# Side-chain replacements in a minibinder for a cupin protein

The starting design is a helical minibinder of 78 residues, set against a cupin domain-containing protein from Solirubrobacterales.

Target sequence: MTGFSTVNLLEIEDSTGDRAPGMEARFGRKHLNSRDLGVSLFRYAPNLRSPMAHSHREQEEAYVVVAGSGRVLLDDQVQDLHQWDVVRVAPEIVRAFEAGPNGLDIIAIGGPKPPEGDGVPGTAAWPDAQ

Starting binder: GFTKEEVEILKKLLGGVDIDAIVADESPDADIIKETLRVLVKEYKKGIPQEESIEFVRNVLKEDLEEAAEILNEMINP

Structure prediction before any mutation:
Amino acid sequence: MTGFSTVNLLEIEDSTGDRAPGMEARFGRKHLNSRDLGVSLFRYAPNLRSPMAHSHREQEEAYVVVAGSGRVLLDDQVQDLHQWDVVRVAPEIVRAFEAGPNGLDIIAIGGPKPPEGDGVPGTAAWPDAQ
Amino acid sequence: GFTKEEVEILKKLLGGVDIDAIVADESPDADIIKETLRVLVKEYKKGIPQEESIEFVRNVLKEDLEEAAEILNEMINP
């Protein structure tokens, strides 16, 4: 592993392809060959919700809103998100995102994780899902 | 494992997916898929609308099991 690396997140392939229309997910960890850091870009078209909620076994994560606005679901609570908000999320908290009327771009930052993965699918309890 | 009721729910939600084959698969690749399916069953029983989640999972499970597991792991392991 070299001492430094650079990637433009927009040059990374969108992992969602056609499976989640209106969403992009671009994962930097492997493209940076990073040992301890995950840095990824998630983009959501206007009003779109994450197709999956999830939590983690070990990873604390932070999410930086770099464009647009929206909401984040944190277990059963909802917070509004505005540009340059940073949300820190403990591993066990189930999280999902909803883009506002102008879309939502976030940078997800994760700590060290097991090679086999750390994420756990979770239930999205959005308050208007009843 | 999955109960008969849970399998029936999954067959309703994920038409075109061989649920019986997935449930029977004991490989490590099937683990993330089964965890995802358990979430769908739980949401269905609670009456939570989840059309986007169902469509996403249906699309992913059109791939072979190893590729489907890779996609699901990438989506929740940034």
């Amino acid at each position: 592993m070299t001492g430094f690396s650079t990637v433009n997140l927009l040059e990374i392939e969108d992992s969602t392809g056609d499976r989640a229309p209106g969403m992009e997910a671009r994962f930097g960890r492997k493209h940076l060959n990073s040992r301890d850091l995950g840095v990824s870009l998630f983009r959501y078209a206007p009003n779109l919700r994450s197709p999956m909620a999830h939590s983690h076994r070990e990873q604390e994560e932070a999410y930086v809103v770099v464009a647009g606005s929206g909401r984040v679901l944190l277990d059963d609570q909802v917070q509004d998100l505005h540009q340059w908000d940073v949300v820190r999320v403990a591993p066990e908290i189930v999280r999902a995102f909803e883009a506002g009327p102008n879309g939502l771009d976030i940078i997800a930052i994760g700590g060290p994780k097991p090679p086999e993965g750390d994420g756990v699918p979770g239930t999205a309890a959005w308050p208007d899902a009843q | 494992g999955f109960t008969k009721e849970e399998v029936e729910i999954l067959k309703k939600l994920l038409g075109g997916v061989d649920i019986d084959a997935i449930v029977a698969d004991e490989s490590p690749d099937a683990d993330i898929i089964k965890e995802t399916l358990r979430v769908l069953v739980k949401e269905y029983k609670k009456g939570i609308p989840q059309e986007e989640s169902i469509e996403f999972v249906r699309n992913v499970l059109k791939e072979d099991l190893e590729e489907a597991a890779e996609i699901l792991n990438e989506m929740i392991n940034p």

The binder's third helix lies along target residues Pro121 to Ala124. Its fourth helix sets Phe56 among target Arg19, Ala20, Pro51 and Met52, while its fifth helix and short tail reach target Met23, Phe27, Phe42 and His54.

The structures here are predicted, and every verdict on binding is computed from them rather than measured. Each variant makes one replacement in the template, the best binder so far, and is compared with it. A replacement is carried forward only where stated.

## p.Phe56Gln

Does p.Phe56Gln give a stronger binder, a weaker one, or no change?

A weaker one, by prediction. The binder's ring rests against target Arg19, Ala20, Pro51 and Met52, and with glutamine no reliable pose emerges. A polar amide is probably a poor cover for this largely nonpolar patch.

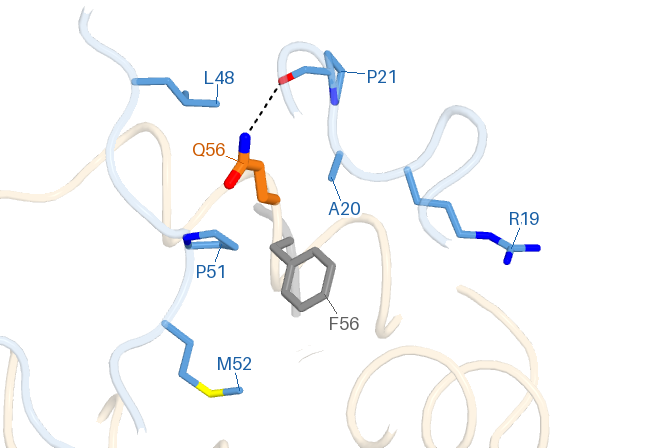
The binder's p.Phe56Gln is shown with the old side chain in gray, the new in orange, and target residues including Arg19, Ala20, Pro51 and Met52 in blue. Throughout, dashed lines are the polar contacts of just the one model drawn; the text follows the consensus of the predictions, so the two can differ.

## p.Glu52Ser

Might p.Glu52Ser weaken binding?

No, it is predicted to strengthen it, and this variant becomes the template. Both side chains, early in the fourth helix, only graze target Pro51. Elsewhere, binder Thr36 gains target Met52 and binder Pro78 gains target Glu61, while other contacts lapse. The contacts offer no clear explanation.

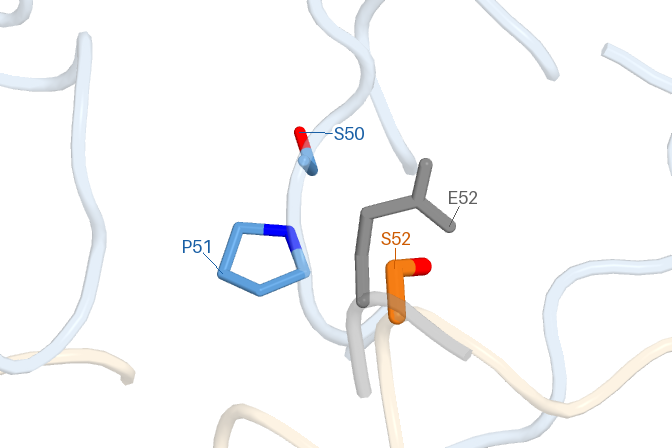
The binder's p.Glu52Ser appears beside target Ser50 and Pro51.

## p.Ser53Ile

How, does p.Ser53Ile change binding?

It erodes predicted binding. Serine in the fourth helix only brushes target Pro51 and Met52, whereas isoleucine rests against that proline. Added contacts do not account for the decline, though a branched side chain may be awkward here.

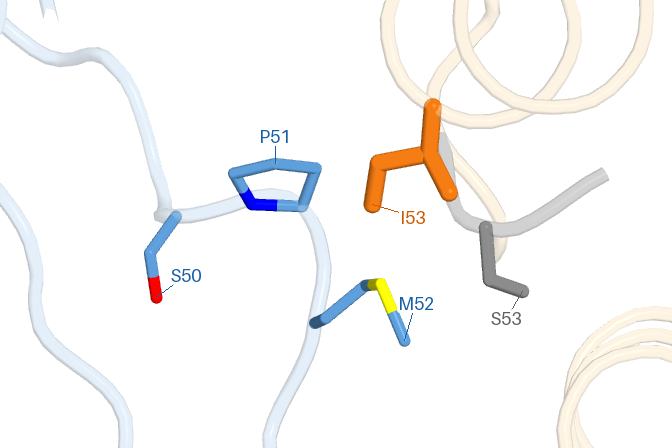
Target Ser50, Pro51 and Met52 are drawn with the binder's p.Ser53Ile.

## p.Ile48Lys

Would binding be better or worse after p.Ile48Lys?

Neither; it is expected to be similar. This loop isoleucine skims target Thr123 and Ala124, and lysine skims target Trp126. So peripheral a position seems able to accept a charge.

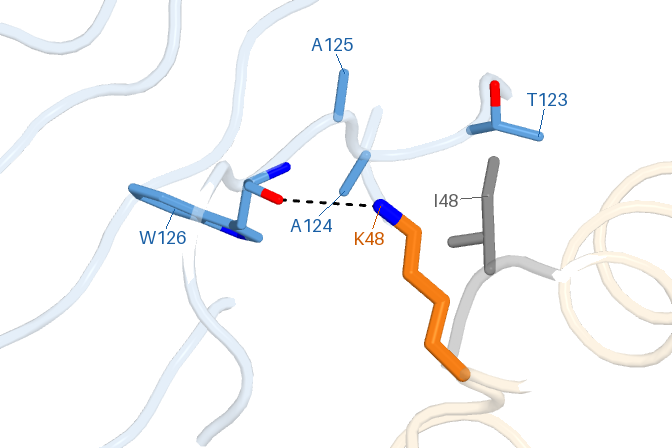
The binder's p.Ile48Lys is seen near target Thr123, Ala124 and Trp126.

## p.Pro78Phe

Where does p.Pro78Phe belong: stronger, weaker or unchanged?

Far stronger, as modelled, and it joins the template. The binder's terminal proline touches target Glu61 and Ala108, and its backbone hydrogen-bonds to target Arg29. Phenylalanine keeps these contacts and adds target Phe27, Phe42 and His54, probably filling an aromatic pocket that proline leaves partly empty. Binder Gln50 and Ser52 also gain hydrogen bonds to target Arg49.

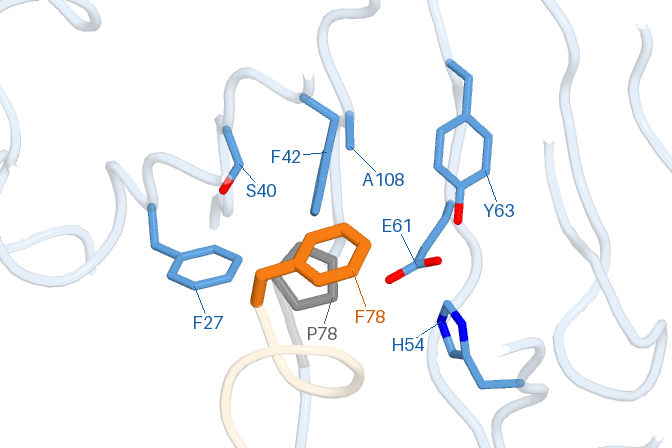
The binder's p.Pro78Phe sits among target Phe27, Phe42, His54, Glu61 and Ala108.

## p.Met75Phe

Could you tell me whether p.Met75Phe makes a weaker binder?

Yes, a far weaker one in the prediction. From the fifth helix, methionine lies against target Thr16, Met23 and Met52. Phenylalanine trades Thr16 for target Pro51, and binder Phe78 loses target His54. The rigid ring may disturb the fit of the nearby tail.

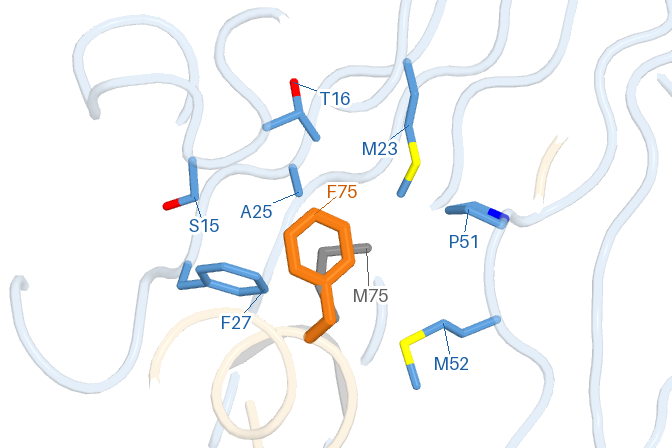
The binder's p.Met75Phe is shown with target Thr16, Met23, Pro51 and Met52.

## p.Gln50Glu

What does p.Gln50Glu do to binding?

It reduces computed binding. The loop glutamine hydrogen-bonds to target Arg49 and leans on target Ala124. Glutamate makes a salt bridge with the arginine but lets go of the alanine, and the charge pair apparently does not compensate.

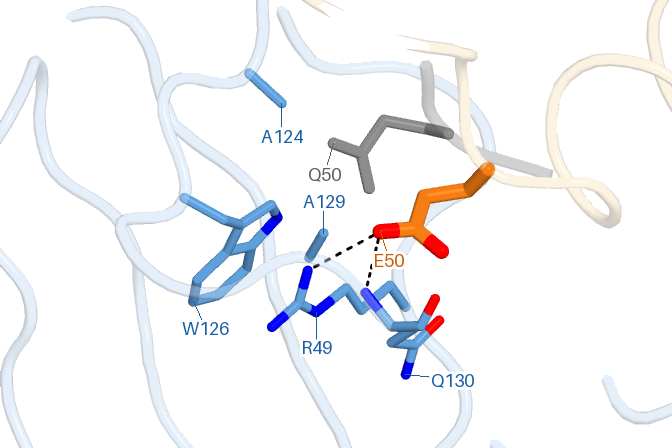
Target Arg49 and Ala124 appear with the binder's p.Gln50Glu.

## p.Ile71Met

Does the binder fare better or worse with p.Ile71Met?

About the same, by prediction. Isoleucine in the fifth helix touches target Arg19, and methionine extends to target Ser15 and Thr16 too. Binder Gln50 and Ser53 each lose a hydrogen bond, which may offset the longer reach.

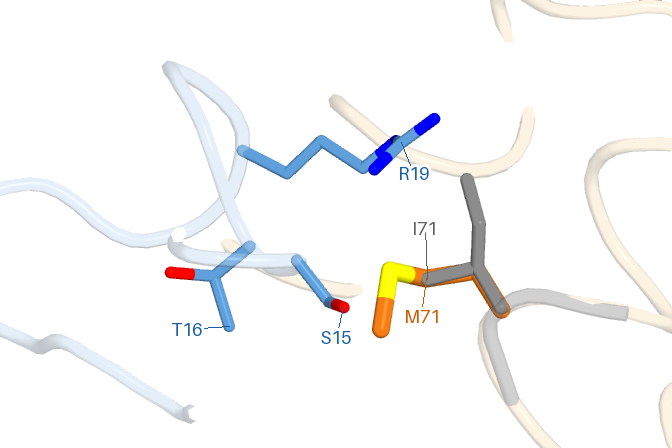
The binder's p.Ile71Met is drawn beside target Ser15, Thr16 and Arg19.

## p.Gln50Met

Is the p.Gln50Met variant stronger, weaker or no different?

It is modelled as weaker. Methionine keeps neither of glutamine's target partners, Arg49 and Ala124, and finds no lasting substitute. Together with the glutamate result, this suggests that a neutral, polar side chain suits the spot.

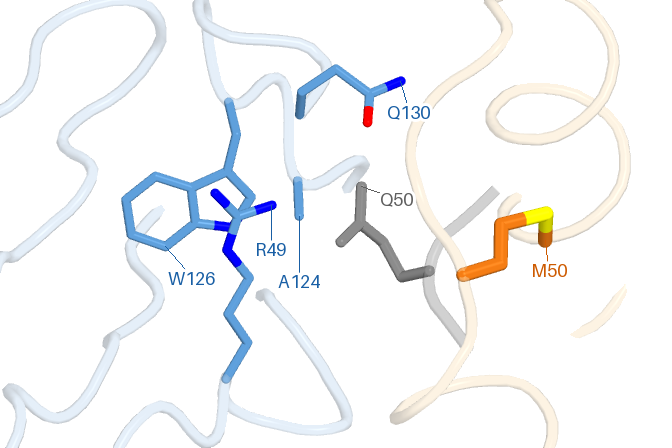
The binder's p.Gln50Met is seen with target Arg49, Ala124 and Trp126.

## p.Asn77Lys

I wonder, does p.Asn77Lys weaken the binder?

Yes, predicted binding falls sharply. In the tail, asparagine touches target Gly117 and hydrogen-bonds to the backbone of target Asp118 and Gly119. Lysine gives these up for target Phe27 and His54, and the binder shifts. Lost hydrogen bonds and repulsion from nearby target Lys113 probably both contribute.

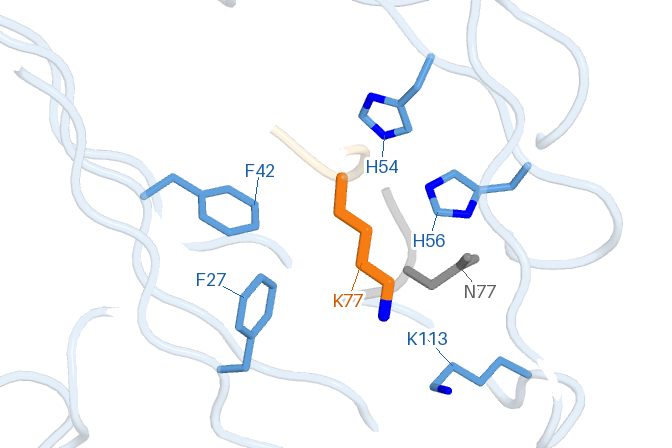
The binder's p.Asn77Lys is shown near target Phe27, His54 and Lys113, with the old binder laid onto the new pose.

## p.Phe56Thr

Briefly, what is the effect of p.Phe56Thr?

It greatly erodes modelled binding. Threonine still touches target Ala20 and Pro51 and hydrogen-bonds to the backbone of target Arg19, but no longer reaches target Met52. As with glutamine, a smaller polar group seems unable to stand in for the ring.

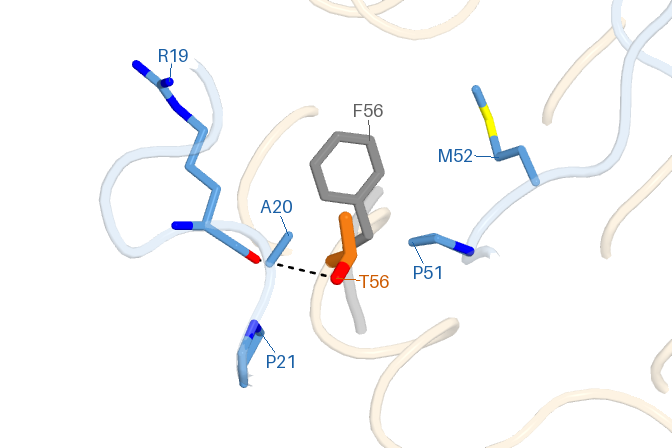
Target Arg19, Ala20, Pro51 and Met52 surround the binder's p.Phe56Thr.

## p.Met75Ile

Better or worse after p.Met75Ile?

Much worse, the prediction says. Isoleucine gives up methionine's packing and only grazes target Thr16, Ala25 and Phe27, while binder Ile76 loses its backbone hydrogen bond to target His56. Being hydrophobic is apparently not enough; shape matters too.

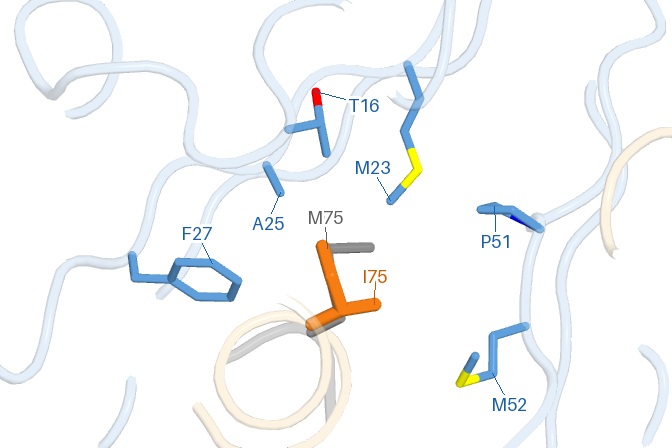
The binder's p.Met75Ile appears with target Thr16, Met23, Ala25 and Phe27.

## p.Val60Glu

Should p.Val60Glu be classed as stronger, weaker or unchanged?

Far weaker, as computed. Like valine, glutamate on the fourth helix lies against target Arg19, and it adds a salt bridge. However, binder Glu63 loses its own bridge to that arginine and binder Asn59 loses contact with it. The new charge probably competes with an existing arrangement.

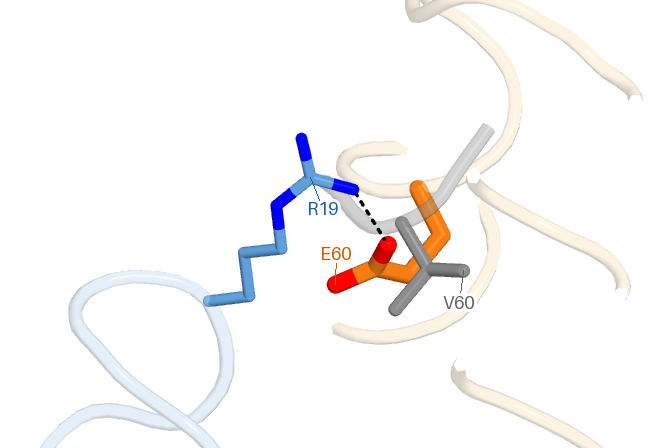
The binder's p.Val60Glu is drawn next to target Arg19.

## p.Met75Arg

Would p.Met75Arg leave this a weaker binder?

Yes, it is expected to be much weaker. Arginine abandons methionine's packing against target Thr16, Met23 and Met52 and brings a positive charge close to target Arg19. It has length and flexibility, but its charge seems ill suited here.

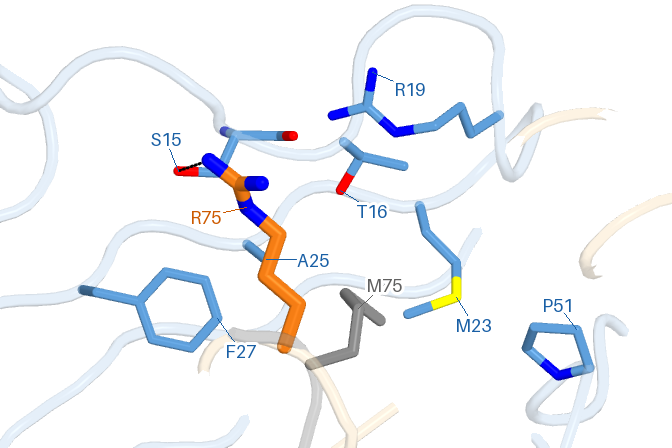
The binder's p.Met75Arg is shown with target Thr16, Arg19 and Met23.

## p.Glu51Pro

How does p.Glu51Pro affect binding?

It boosts predicted binding and enters the template. Glutamate's backbone hydrogen-bonds to target Gln130, whereas proline rests against that residue. Proline often suits a helix's first turn, so it may steady the start of the fourth helix, though the contacts alone do not explain the gain.

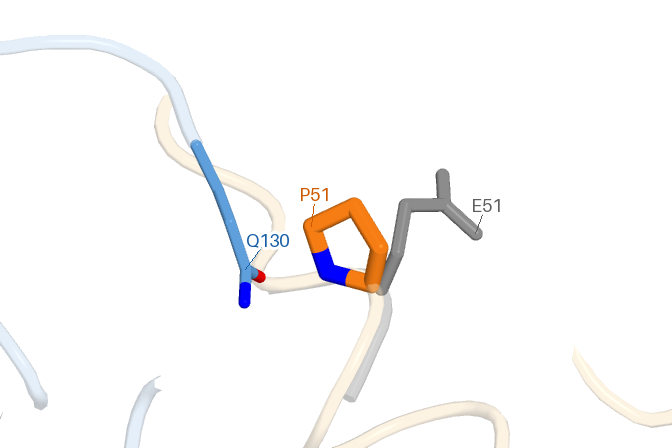
The binder's p.Glu51Pro is seen beside target Gln130.

## p.Phe78Gln

Will p.Phe78Gln bind better or worse?

Far worse, as modelled. Glutamine keeps target Phe27 and the backbone bond to target Arg29, and hydrogen-bonds to target Ser40 and Glu61. It loses packing against target Phe42, His54 and Ala108. Filling this pocket appears to matter more than pairing with its polar groups.

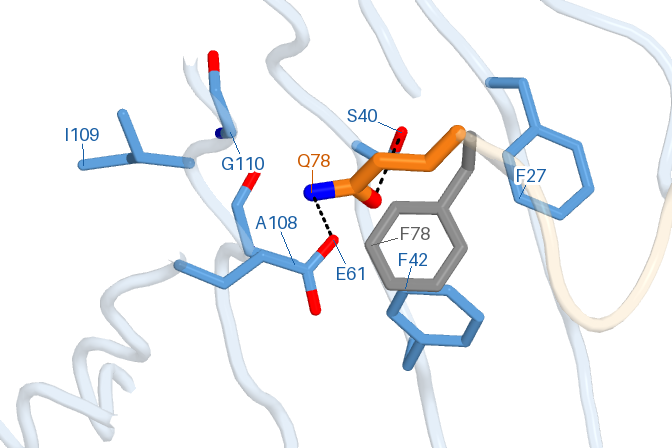
The binder's p.Phe78Gln sits among target Phe27, Ser40, Phe42 and Glu61.

## p.Glu35Val

Which describes p.Glu35Val: stronger, weaker or no change?

No real change is predicted. Both side chains lie against target Pro121 from the third helix, which suggests that this contact does not need the charge.

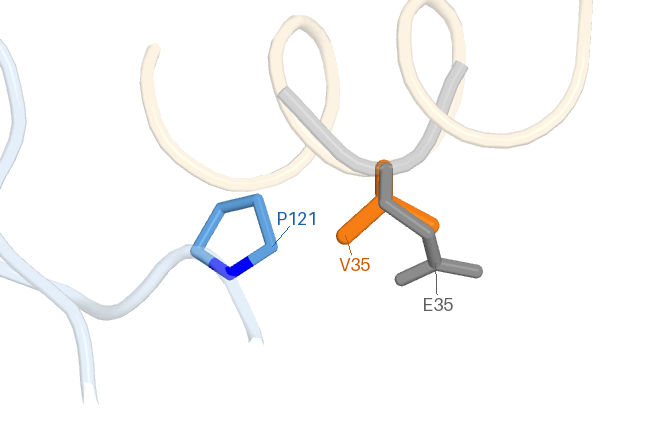
Target Pro121 is drawn with the binder's p.Glu35Val.

## p.Met75Trp

May I ask whether p.Met75Trp weakens binding?

It does, and heavily, in the prediction. Tryptophan keeps methionine's partners and adds target Ala25 and Pro51, but binder Ile32 loses target Pro121 and binder Gln50 loses its hydrogen bonds. The bulk may unsettle the wider fit. Taken together, the variants here suggest a need for a slim, flexible, uncharged side chain.

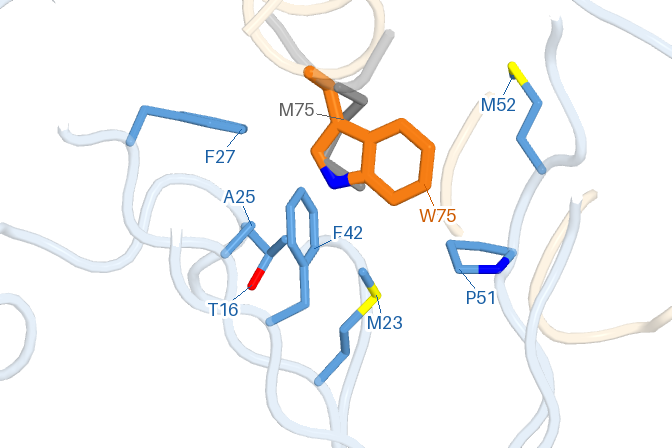
The binder's p.Met75Trp appears with target Thr16, Met23, Ala25, Pro51 and Met52.

## p.Ile76Glu

In short, what does p.Ile76Glu do?

It severely erodes computed binding. At the end of the fifth helix, isoleucine nestles against target Met52, His54, Gly119, Val120 and Pro121. Glutamate only brushes target His54 and His56, probably because a carboxylate is costly to bury in such nonpolar surroundings.

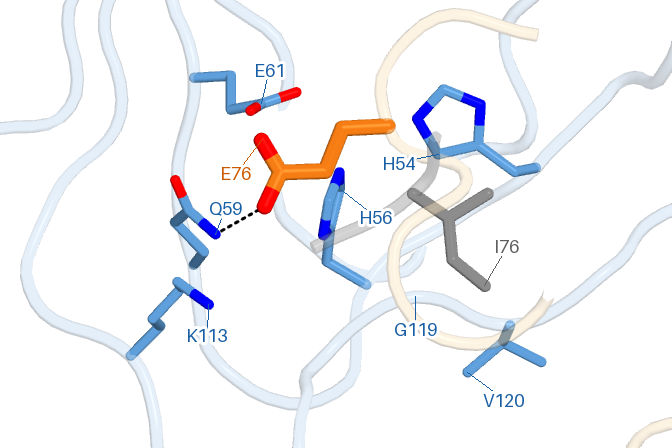
The binder's p.Ile76Glu is shown near target His54, His56, Gly119 and Val120.

## What this target wants from a binder

The best design carries p.Glu51Pro, p.Glu52Ser and p.Pro78Phe. It is predicted to bind far better than the starting design, with a confidently modelled interface.

Final binder: GFTKEEVEILKKLLGGVDIDAIVADESPDADIIKETLRVLVKEYKKGIPQPSSIEFVRNVLKEDLEEAAEILNEMINF

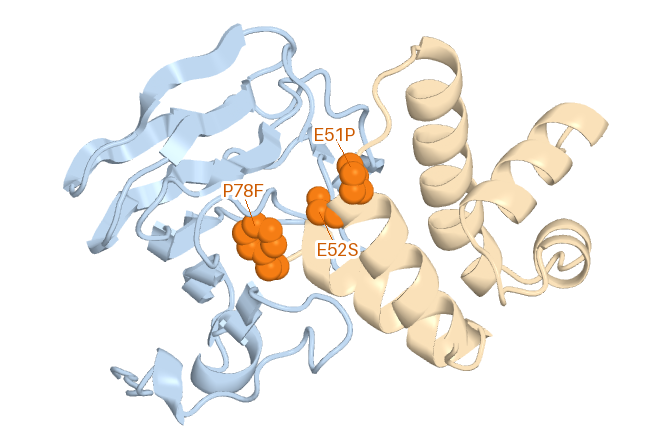
The whole final complex is shown with the target in pale blue, the binder in pale orange, and side chains that differ from the start as orange spheres.

The predictions favor an interface carried by binder positions 56 and 75 to 78. They prefer phenylalanine at 78, in the pocket lined by target Phe27, Phe42 and His54, and at 56, across target Arg19, Ala20, Pro51 and Met52. Between these, they favor flexible Met75, hydrophobic Ile76, and Asn77 to hydrogen-bond with the target's backbone.

Around that core, they favor neutral, polar Gln50, then Pro51, the small serines at 52 and 53, and nonpolar Val60. Binder positions 35, 48 and 71 tolerate the replacements tried.

They disfavor polar substitutes for the binder's phenylalanines or Ile76, rings or branching at 75, and positive charge near target Arg19 or Lys113. New salt bridges and extra contacts deserve caution when they cost the binder contacts it already makes.